The starting design is a nanobody of 116 residues, modelled against the DNA primase/polymerase bifunctional N-terminal domain-containing protein of Streptomyces sp. NHF165. However plausible they seem, the structures and binding effects described here are computed, not measured.

Target sequence: MLPTVLSMVLPVPVTASPPALSAGACWLAYSTATPIAVVHAWIRHGVAEVRVPESWAVAEADLVESLHALPLLARARREGPVLIHPESQRAWWLVPASAGHHLADLRRVNVRECGATLLCPAPASYGRGRLWLENPDGSGRLTDPVALGAALSGRLRLPARSAAEGSRA

Starting nanobody: QVQLQESGGGLVQPGGSLRLSCAASGDISSFRVSGWYRQSPGKQRELVATIFRGGAKYHVYSVKGRFTISRENAKNAWYLQMNSLKPEDTGVYYCHAINRNFRDSWGQGTQVTVSS

Co-folded model of the target and the binder:
């Protein structure tokens, strides 16, 4: 090939700086020991295996129960990031590392702690059927595990509201 | 606050088809969840199908392959195409949404009756 011709058409850098990560993507990647590998996997494969750090844990729950829980938690300002995979009917809530004690009595909730992996796309992205129903936003906000347990079991009470609350049926 | 209204319900023979529509009174492009529930007499309301903001879909096992959810942001609407209907599909069908602010909304329901 003609490398001389290619070098003549590159008066600007051959590599452009990668686009800036969103605050949520940065937080998620840098919570791991290998943030560059996480970012590269997102770029190359659309998903990355994010190793759960010591700073947070993952509560695995049913998709439909999680769809019902999310509005309740959000009204109480207790929600954090939640990843879903509709094909497997699973949801993964990011919770404080100590959450296992608060969720231990819920048979259908499995808390995965440091050393486990979470397969996920970057925030606001979709990959391998997985998407963030609520994105990490860079703040480090996590789902309150007591409120999550109450919401998944149907025990969470919302603050008083207009007559439209619970307006199902 | 966005209002939801169902249409397209009715009486149909087994094996027939219906198409339900949920019309929203405002922009749905930012809705996180758009879906359909149903309630048969004497039973609790159950999820039938959901379409998420990114286009991912979920159908409960009992309707998979027969029902298809779809969403048209430009028309502020989503739909449930129901084929090969069975008597056990009889019930009131409700559309449901969760908006960007985590507020859910429900339609008033439309009756679907499948009888021979």
């Amino acid at each position: 090939m003609l490398p001389t011709v290619l070098s003549m058409v590159l008066p600007v850098p051959v590599t452009a700086s990668p686009p800036a990560l969103s605050a949520g993507a940065c937080w998620l990647a840098y919570s791991t020991a290998t943030p560059i590998a996480v970012v590269h996997a997102w770029i190359r494969h659309g998903v990355a295996e994010v190793r759960v750090p010591e700073s947070w844990a993952v509560a695995e729950a049913d998709l439909v129960e999680s769809l019902h829980a999310l509005p309740l938690l959000a009204r109480a300002r207790r929600e954090g990031p939640v990843l879903i995979h509709p094909e497997s009917q699973r949801a993964w809530w990011l919770v404080p590392a100590s959450a296992g004690h608060h969720l231990a009595d819920l048979r259908r909730v499995n808390v995965r702690e440091c050393g486990a992996t979470l397969l996920c796309p970057a925030p606001a992205s979709y990959g391998r059927g997985r998407l963030w129903l609520e994105n990490p936003d860079g703040s480090g906000r996590l789902t309150d595990p007591v409120a999550l347990g109450a919401a998944l079991s149907g025990r969470l009470r919302l603050p008083a509201r207009s007559a439209a609350e619970g307006s199902r049926a | 606050q966005v209002q939801l209204q169902e249409s397209g319900g009715g009486l149909v023979q087994p094996g027939g088809s219906l198409r339900l529509s949920c019309a929203a009174s405002g922009d749905i492009s930012s809705f996180r969840v758009s879906g359909w529930y149903r309630q048969s007499p004497g039973k609790q309301r159950e999820l039938v199908a959901t379409i998420f903001r990114g286009g991912a879909k979920y159908h409960v096992y009992s309707v998979k392959g027969r029902f298809t959810i779809s969403r048209e942001n430009a028309k502020n609407a989503w739909y449930l195409q129901m084929n090969s209907l069975k008597p056990e599909d009889t019930g009131v069908y409700y559309c449901h949404a969760i908006n960007r602010n985590f507020r859910d909304s429900w339609g008033q329901g439309t009756q679907v009756t499948v009888s021979s």

Residues are numbered sequentially along each chain, without an antibody numbering scheme. The nanobody lies across a helical stretch of the target, with its framework residues Leu47 and Tyr37 against Val64 and His68. From CDR3, Ile98 meets target Pro71, Phe102 rests nearby, and Asp104 forms a salt bridge with target Arg75. CDR2 places Phe52 and Tyr58 on a largely hydrophobic patch around target Leu63 and Pro86, and Ala56 against target Tyr126. From CDR1, Arg32 reaches a target strand at Leu133 and Glu134.

Each step makes substitutions in the template, the best design so far, and is judged against it.

## Step 1: Position 98

Ile98, which rests on Pro71 in the target helix, is changed to Gln. The variant comes out ahead in the prediction and becomes the template. Gln98 only grazes Pro71, but the nanobody shifts, bringing Phe52 against target Leu133 while Tyr37 loses its packing on target His68. The gain may come from this repositioning, perhaps allowed by removing a side chain branched close to the backbone.

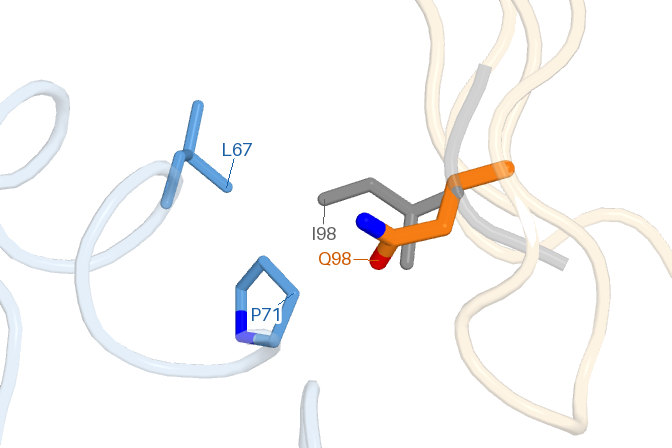
Ile98 to Gln near target Leu67 and Pro71, with the old side chain gray, the new one orange and target residues blue. Throughout, dashed lines are the polar contacts of just the one model drawn; some don't hold up in repeat predictions, and the text doesn't count them.

## Step 2: Position 102

Phe102 to Tyr adds a hydroxyl to the CDR3 ring that covers target Leu70, Pro71 and Ala74. The substitution is predicted to be neutral and is not kept. Tyrosine preserves the packing and adds a hydrogen bond to target Glu134, which may only repay the cost of taking these polar groups out of water.

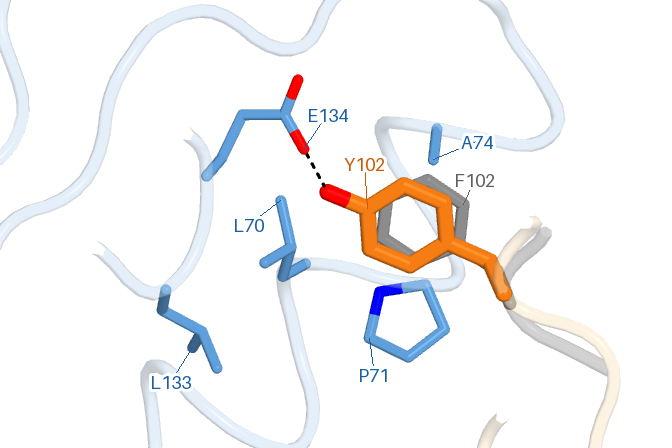
Phe102 to Tyr, with target Leu70, Pro71, Ala74 and Glu134.

## Step 3: Positions 32 and 58

Arg32 to Phe is combined with Tyr58 to Asn. The arginine hydrogen-bonds to the backbone of target Leu133 and forms a salt bridge with Glu134; the tyrosine covers target Leu63, Val64 and Gln89. The pair comes out far behind in the prediction and is discarded. In a shifted pose, Phe32 meets Leu133 while Phe52 loses it, and Asn58 touches only target Leu63 and Pro86. Asparagine probably covers this hydrophobic surface poorly, although the two effects are not separated here.

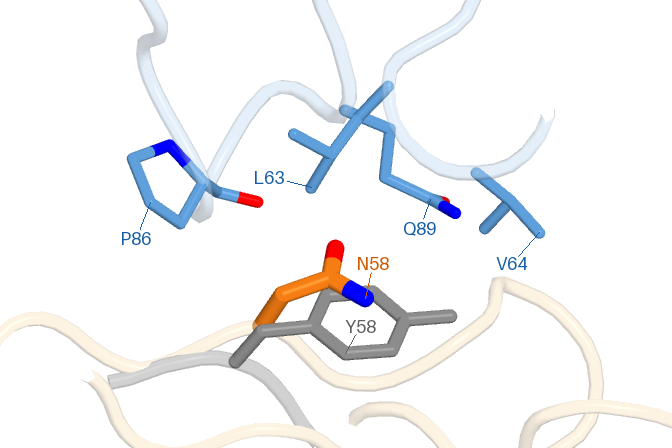
Tyr58 to Asn, with target Leu63, Val64, Pro86 and Gln89.

## Step 4: Positions 54 and 56

Gly54 to Thr and Ala56 to Leu enlarge two CDR2 residues. The glycine brushes target Tyr126, and the alanine sits against Tyr126 and Pro86. The prediction is about level, so the template stays. As the pose adjusts, Thr54 contacts target Tyr126 and Leu131, Leu56 exchanges Tyr126 for Gly129, and Tyr58 hydrogen-bonds to target Gln89. The extra bulk seems to rearrange the packing without improving it.

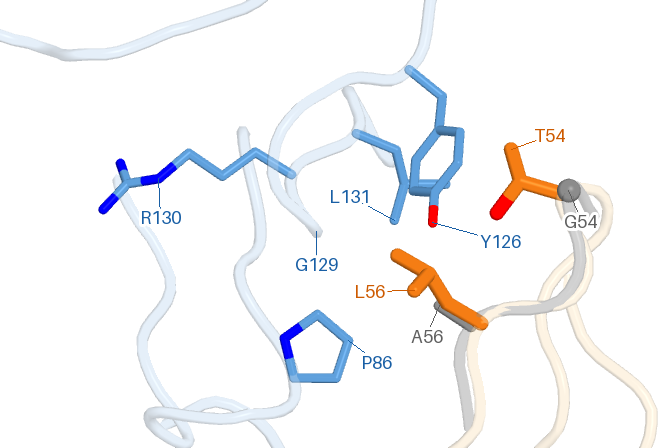
Gly54 to Thr and Ala56 to Leu near target Pro86, Tyr126, Gly129 and Leu131, with the old binder laid onto the new pose.

## Step 5: Positions 33 and 52

Val33 to Lys alters a CDR1 residue with no steady target contact, while Phe52 to Met replaces a ring lying among target Leu67, Ile84, Pro86 and Leu133. Together they are predicted to be strongly deleterious, and neither is kept. The variant cannot be placed on the target with confidence. Losing the ring could undermine the hydrophobic centre of the interface, but the new charge could also disturb the nanobody.

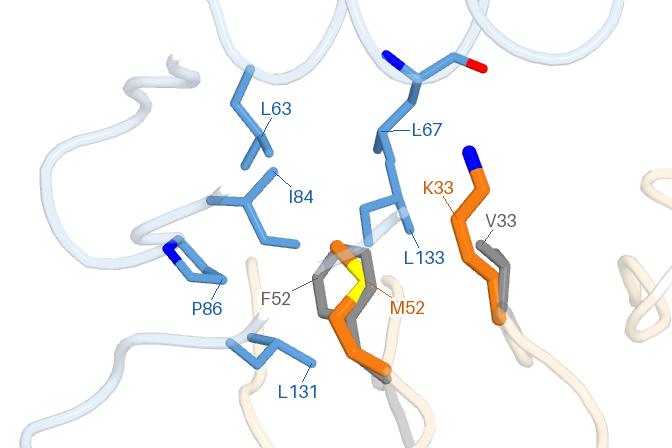
Val33 to Lys and Phe52 to Met, laid onto the earlier pose near target Leu67, Ile84, Pro86 and Leu133.

## Step 6: Position 58

Tyr58, in contact with target Leu63, Val64 and Gln89, is changed to Val. This substitution alone puts the design far behind in the prediction, and it is dropped. Val58 touches Leu63 and Pro86 but misses Val64 and Gln89. The nanobody also moves, breaking the hydrogen bond from Tyr37 to target His68 and parting Phe52 from target Pro86. A broad ring at 58 apparently helps seat the rest of the interface.

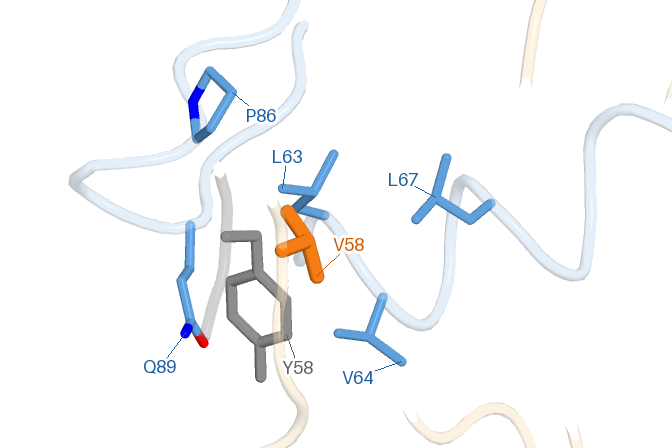
Tyr58 to Val, with target Leu63, Val64, Pro86 and Gln89.

## Step 7: Positions 52 and 56

Phe52 to Met now accompanies Ala56 to Val. Both original residues touch target Pro86; the ring also meets Leu67, Ile84 and Leu133, and the alanine meets Tyr126. The predicted effect is strongly deleterious, leaving the template unchanged. Again no reliable pose emerges. Suspicion falls on Met52, shared with step 5, though that substitution has not been isolated.

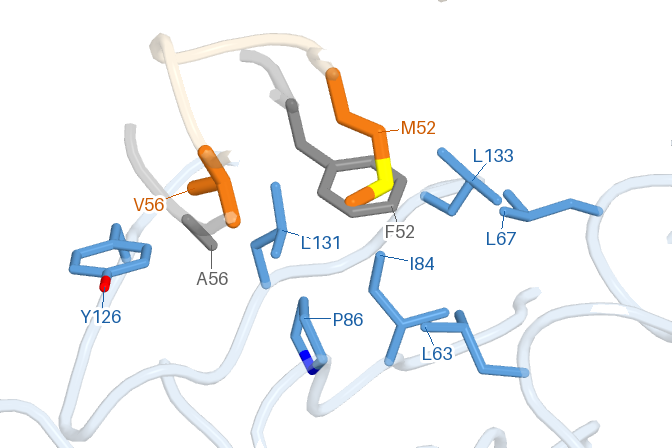
Phe52 to Met and Ala56 to Val, with target Leu67, Ile84, Pro86, Tyr126 and Leu133.

## Step 8: Positions 58 and 104

Tyr58 to Phe removes the hydroxyl from the ring on target Leu63, Val64 and Gln89. Asp104 to Glu lengthens a CDR3 residue that has no steady contact in this template. The pair is predicted to be beneficial, and both substitutions are carried forward. In the adjusted pose, Phe58 keeps the ring's contacts and adds target Pro86, Glu104 reaches target Pro71, and Tyr37 again lies against target His68. Fuller packing is a likely reason, and either substitution could be responsible.

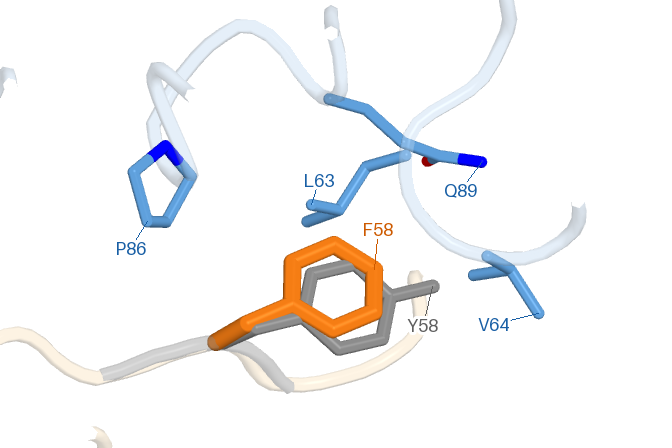
Tyr58 to Phe near target Leu63, Val64, Pro86 and Gln89, with the old binder laid onto the new pose.

## Step 9: Positions 56 and 98

Ala56, beside target Tyr126, is changed to Asp, and Gln98, now resting on target Pro71, returns to Ile. The variant comes out far behind in the prediction and is set aside. Asp56 hydrogen-bonds to Tyr126 and Ile98 retains Pro71, but the pose shifts and Phe52 trades target Leu131 for Leu63. Isoleucine was already less favored in step 1, and a carboxylate near hydrophobic surface may add a further cost.

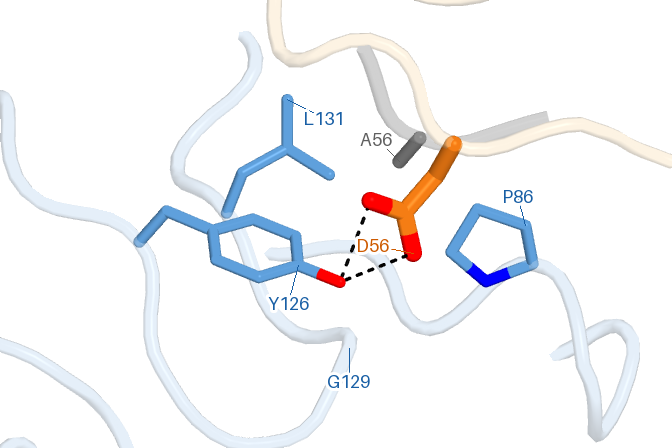
Ala56 to Asp, with target Pro86, Tyr126, Gly129 and Leu131.

## Step 10: Positions 54 and 98

Gly54 to Val adds a side chain where the template has no steady contact, and Gln98 to Met changes the residue on target Pro71. This design comes out ahead in the prediction and is the new template. Val54 leans on target Tyr126, Met98 stays on Pro71, and a shift brings Phe102 onto target Leu133. Both substitutions put nonpolar groups against target rings, which plausibly explains their joint benefit.

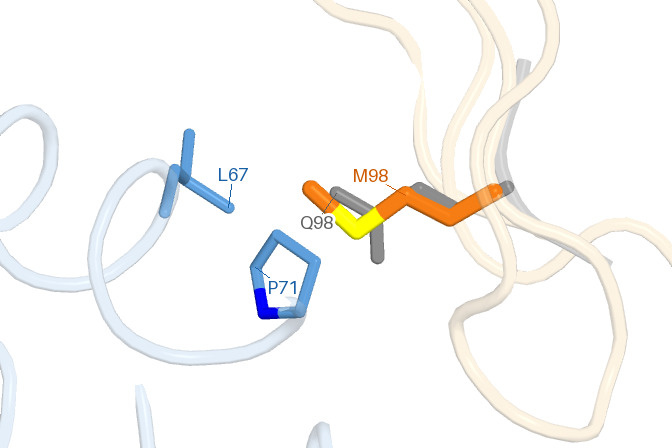
Gln98 to Met, with target Leu67 and Pro71.

## Step 11: Positions 56 and 98

Ala56 to Met and Met98 to Phe add bulk at the contacts with target Tyr126 and Pro71, respectively. The combination is predicted to be deleterious and is not adopted. Met56 leaves Tyr126 for Pro86, Gly129 and Leu131, and Phe98 adds target Leu70, while Phe102 loses target Leu133. The larger side chains may gain their contacts at the expense of the surrounding fit.

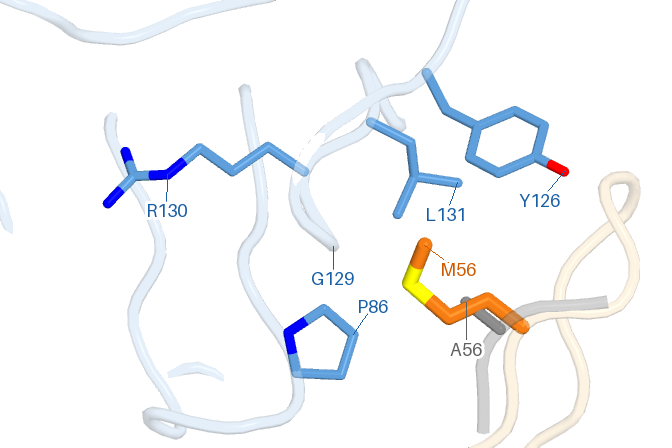
Ala56 to Met, with target Pro86, Tyr126, Gly129 and Leu131.

## Step 12: Position 32

Arg32 to Tyr replaces the residue that bonds to the backbone of target Leu133 and pairs with Glu134. The predicted effect is neutral, so arginine stays. Tyr32 loses both interactions and only skims Leu133. They may be worth little overall, as is common for polar contacts that compete with water.

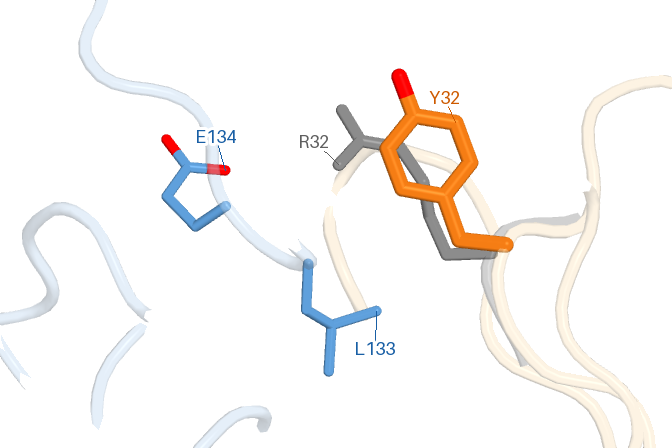
Arg32 to Tyr, with target Leu133 and Glu134.

## Step 13: Positions 33 and 104

Val33, in faint contact with target Leu67 and Leu133, is changed to Ala, and Glu104, on target Pro71, to Leu. The variant draws about level in the prediction and is not retained. Ala33 has no steady contact, Leu104 still meets Pro71, and Phe102 slips off Leu133 as the pose moves. Position 104 appears not to need a negative charge.

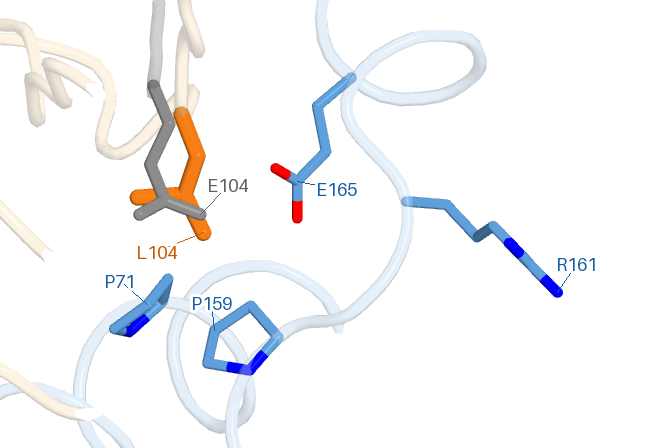
Glu104 to Leu, with target Pro71, Pro159, Arg161 and Glu165.

## Step 14: Positions 32 and 56

Arg32 to Phe is paired with Ala56 to Lys. The arginine engages target Leu133 and Glu134, and the alanine target Tyr126. In the prediction the pair falls far behind, and the template stands. Phe32 hardly reaches Leu133, while Lys56 leaves Tyr126 for Pro86 and a salt bridge with target Glu87. Since another aromatic residue was tolerated at 32, lysine is the likelier cause, its salt bridge perhaps failing to offset a charge beside nonpolar surface.

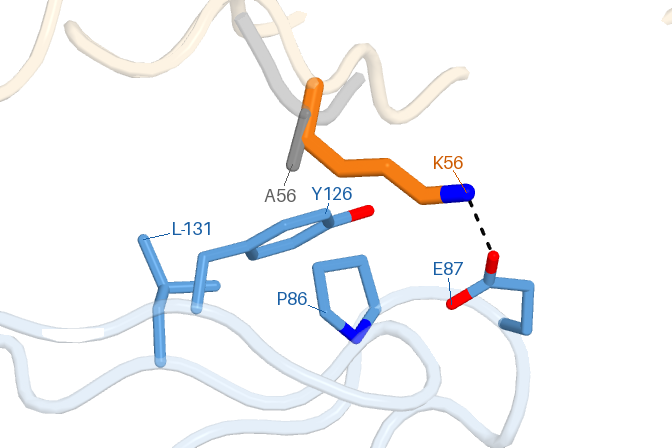
Ala56 to Lys, with target Pro86, Glu87, Tyr126 and Leu131.

## Step 15: Positions 58 and 104

Phe58 to Met replaces the ring spanning target Leu63, Val64, Pro86 and Gln89, and Glu104 to Tyr alters a contact with target Pro71. The result is predicted to be deleterious, and both are dropped. The pose changes: Tyr104 adds target Pro159, and the nanobody's Tyr61 and His59 backbone engage Gln89. However, Met58 misses Val64, and Phe102 loses target Leu133 and Glu134. Asn58 and Val58 also missed Val64, which suggests that this contact matters, although Tyr104 may share the blame.

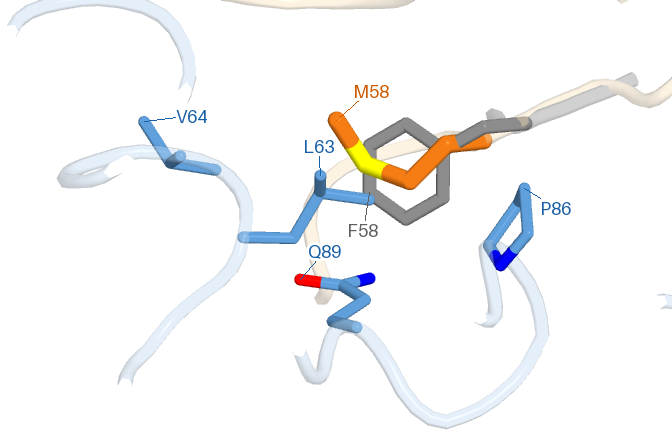
Phe58 to Met, with target Leu63, Val64, Pro86 and Gln89.

## Step 16: Positions 57 and 58

In CDR2, Lys57, which just brushes target Pro86, is changed to Arg, and Phe58, on target Leu63, Val64, Pro86 and Gln89, returns to Tyr. The pair is predicted to be neutral, and the template is retained. Contacts at both positions are unchanged. The ring seems to matter more than its hydroxyl, hinting that Glu104 contributed to the gain in step 8.

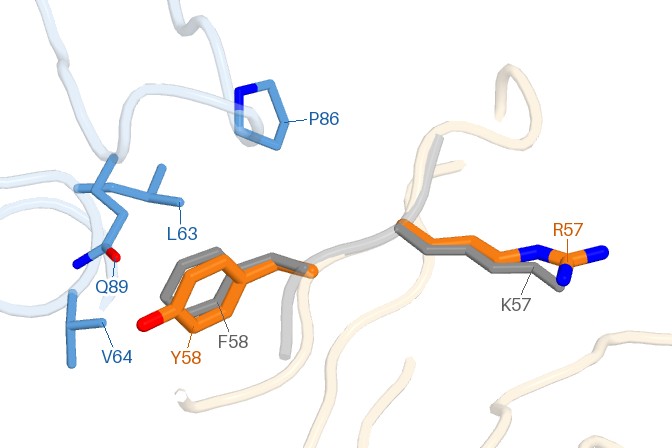
Lys57 to Arg and Phe58 to Tyr, with target Leu63, Val64, Pro86 and Gln89.

## Step 17: Positions 56 and 101

Ala56 to Val enlarges the residue on target Tyr126, while Asn101 to Arg alters a CDR3 residue that grazes target Ala74. The design comes out neither ahead nor behind in the prediction and is not kept. Val56 holds Tyr126 and adds Pro86, and Arg101 remains peripheral. This apparent tolerance of valine strengthens the case against Met52 in step 7.

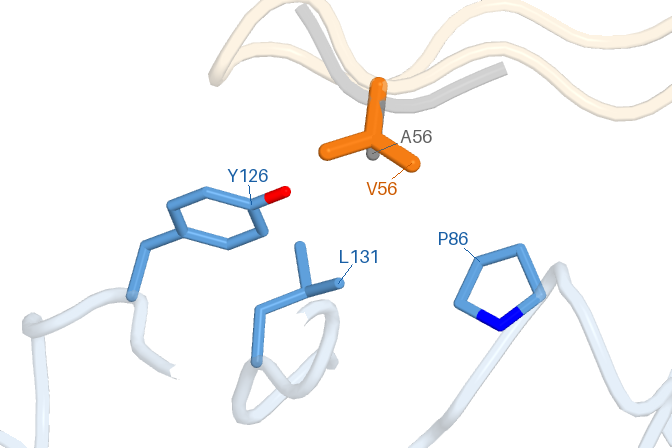
Ala56 to Val, with target Pro86, Tyr126 and Leu131.

## Step 18: Position 32

Arg32 to Thr shortens the side chain that bonds to target Leu133 and Glu134. The substitution is predicted to be neutral, and the template stays. In a shifted pose, Thr32 rests against Leu133 without the hydrogen bond or salt bridge. As in step 12, these polar interactions appear dispensable.

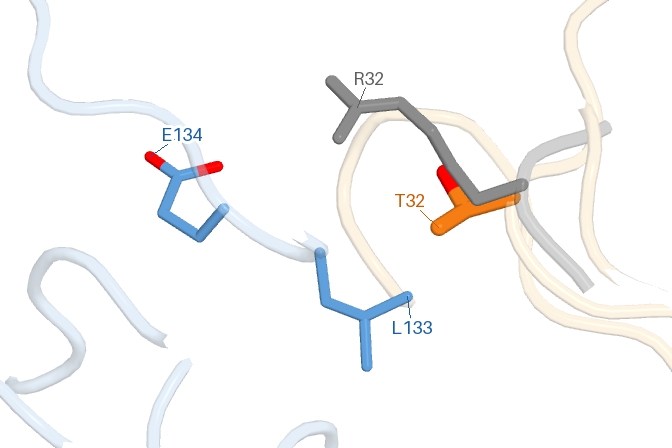
Arg32 to Thr, with target Leu133 and Glu134.

## The resulting design

The best design is the template from step 10, which comes out far ahead of the start in the prediction and has a confidently modelled interface. Its net substitutions are Gly54 to Val, Tyr58 to Phe, Ile98 to Met and Asp104 to Glu.

Final nanobody: QVQLQESGGGLVQPGGSLRLSCAASGDISSFRVSGWYRQSPGKQRELVATIFRVGAKFHVYSVKGRFTISRENAKNAWYLQMNSLKPEDTGVYYCHAMNRNFRESWGQGTQVTVSS

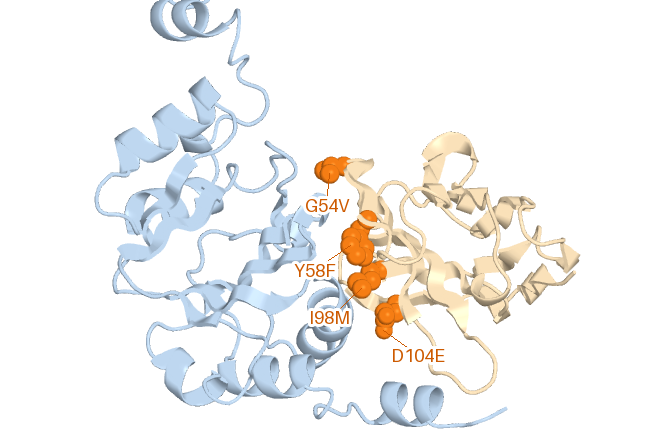
The final complex, with the target pale blue, the nanobody pale orange and side chains that differ from the start as orange spheres.

For this target, the predictions favor a largely hydrophobic interface carried by aromatic rings. Binder Phe52 lies among target Leu67, Ile84, Pro86, Leu131 and Leu133. Phe or Tyr at 58 spans target Leu63, Val64, Pro86 and Gln89, and either ring at 102 covers target Leu70 and Ala74. Framework residues Tyr37 and Leu47 also contact the helix, though their importance is untested.

Around these rings, the predictions favor Val54 together with Met98, against target Tyr126 and Pro71, and accept Glu or Leu at 104. Position 56 appears to suit a nonpolar residue such as Ala, Val or Leu, while position 32 takes Arg, Tyr or Thr about equally.

The predictions argue against losing the ring at 58 and against Ile at 98. On the weaker evidence of paired substitutions, they also disfavor Met at 52, either charge at 56, and enlarging 56 and 98 together. An added hydrogen bond or salt bridge brings no dependable predicted gain here; the favored designs keep their rings seated on the target's hydrophobic surface.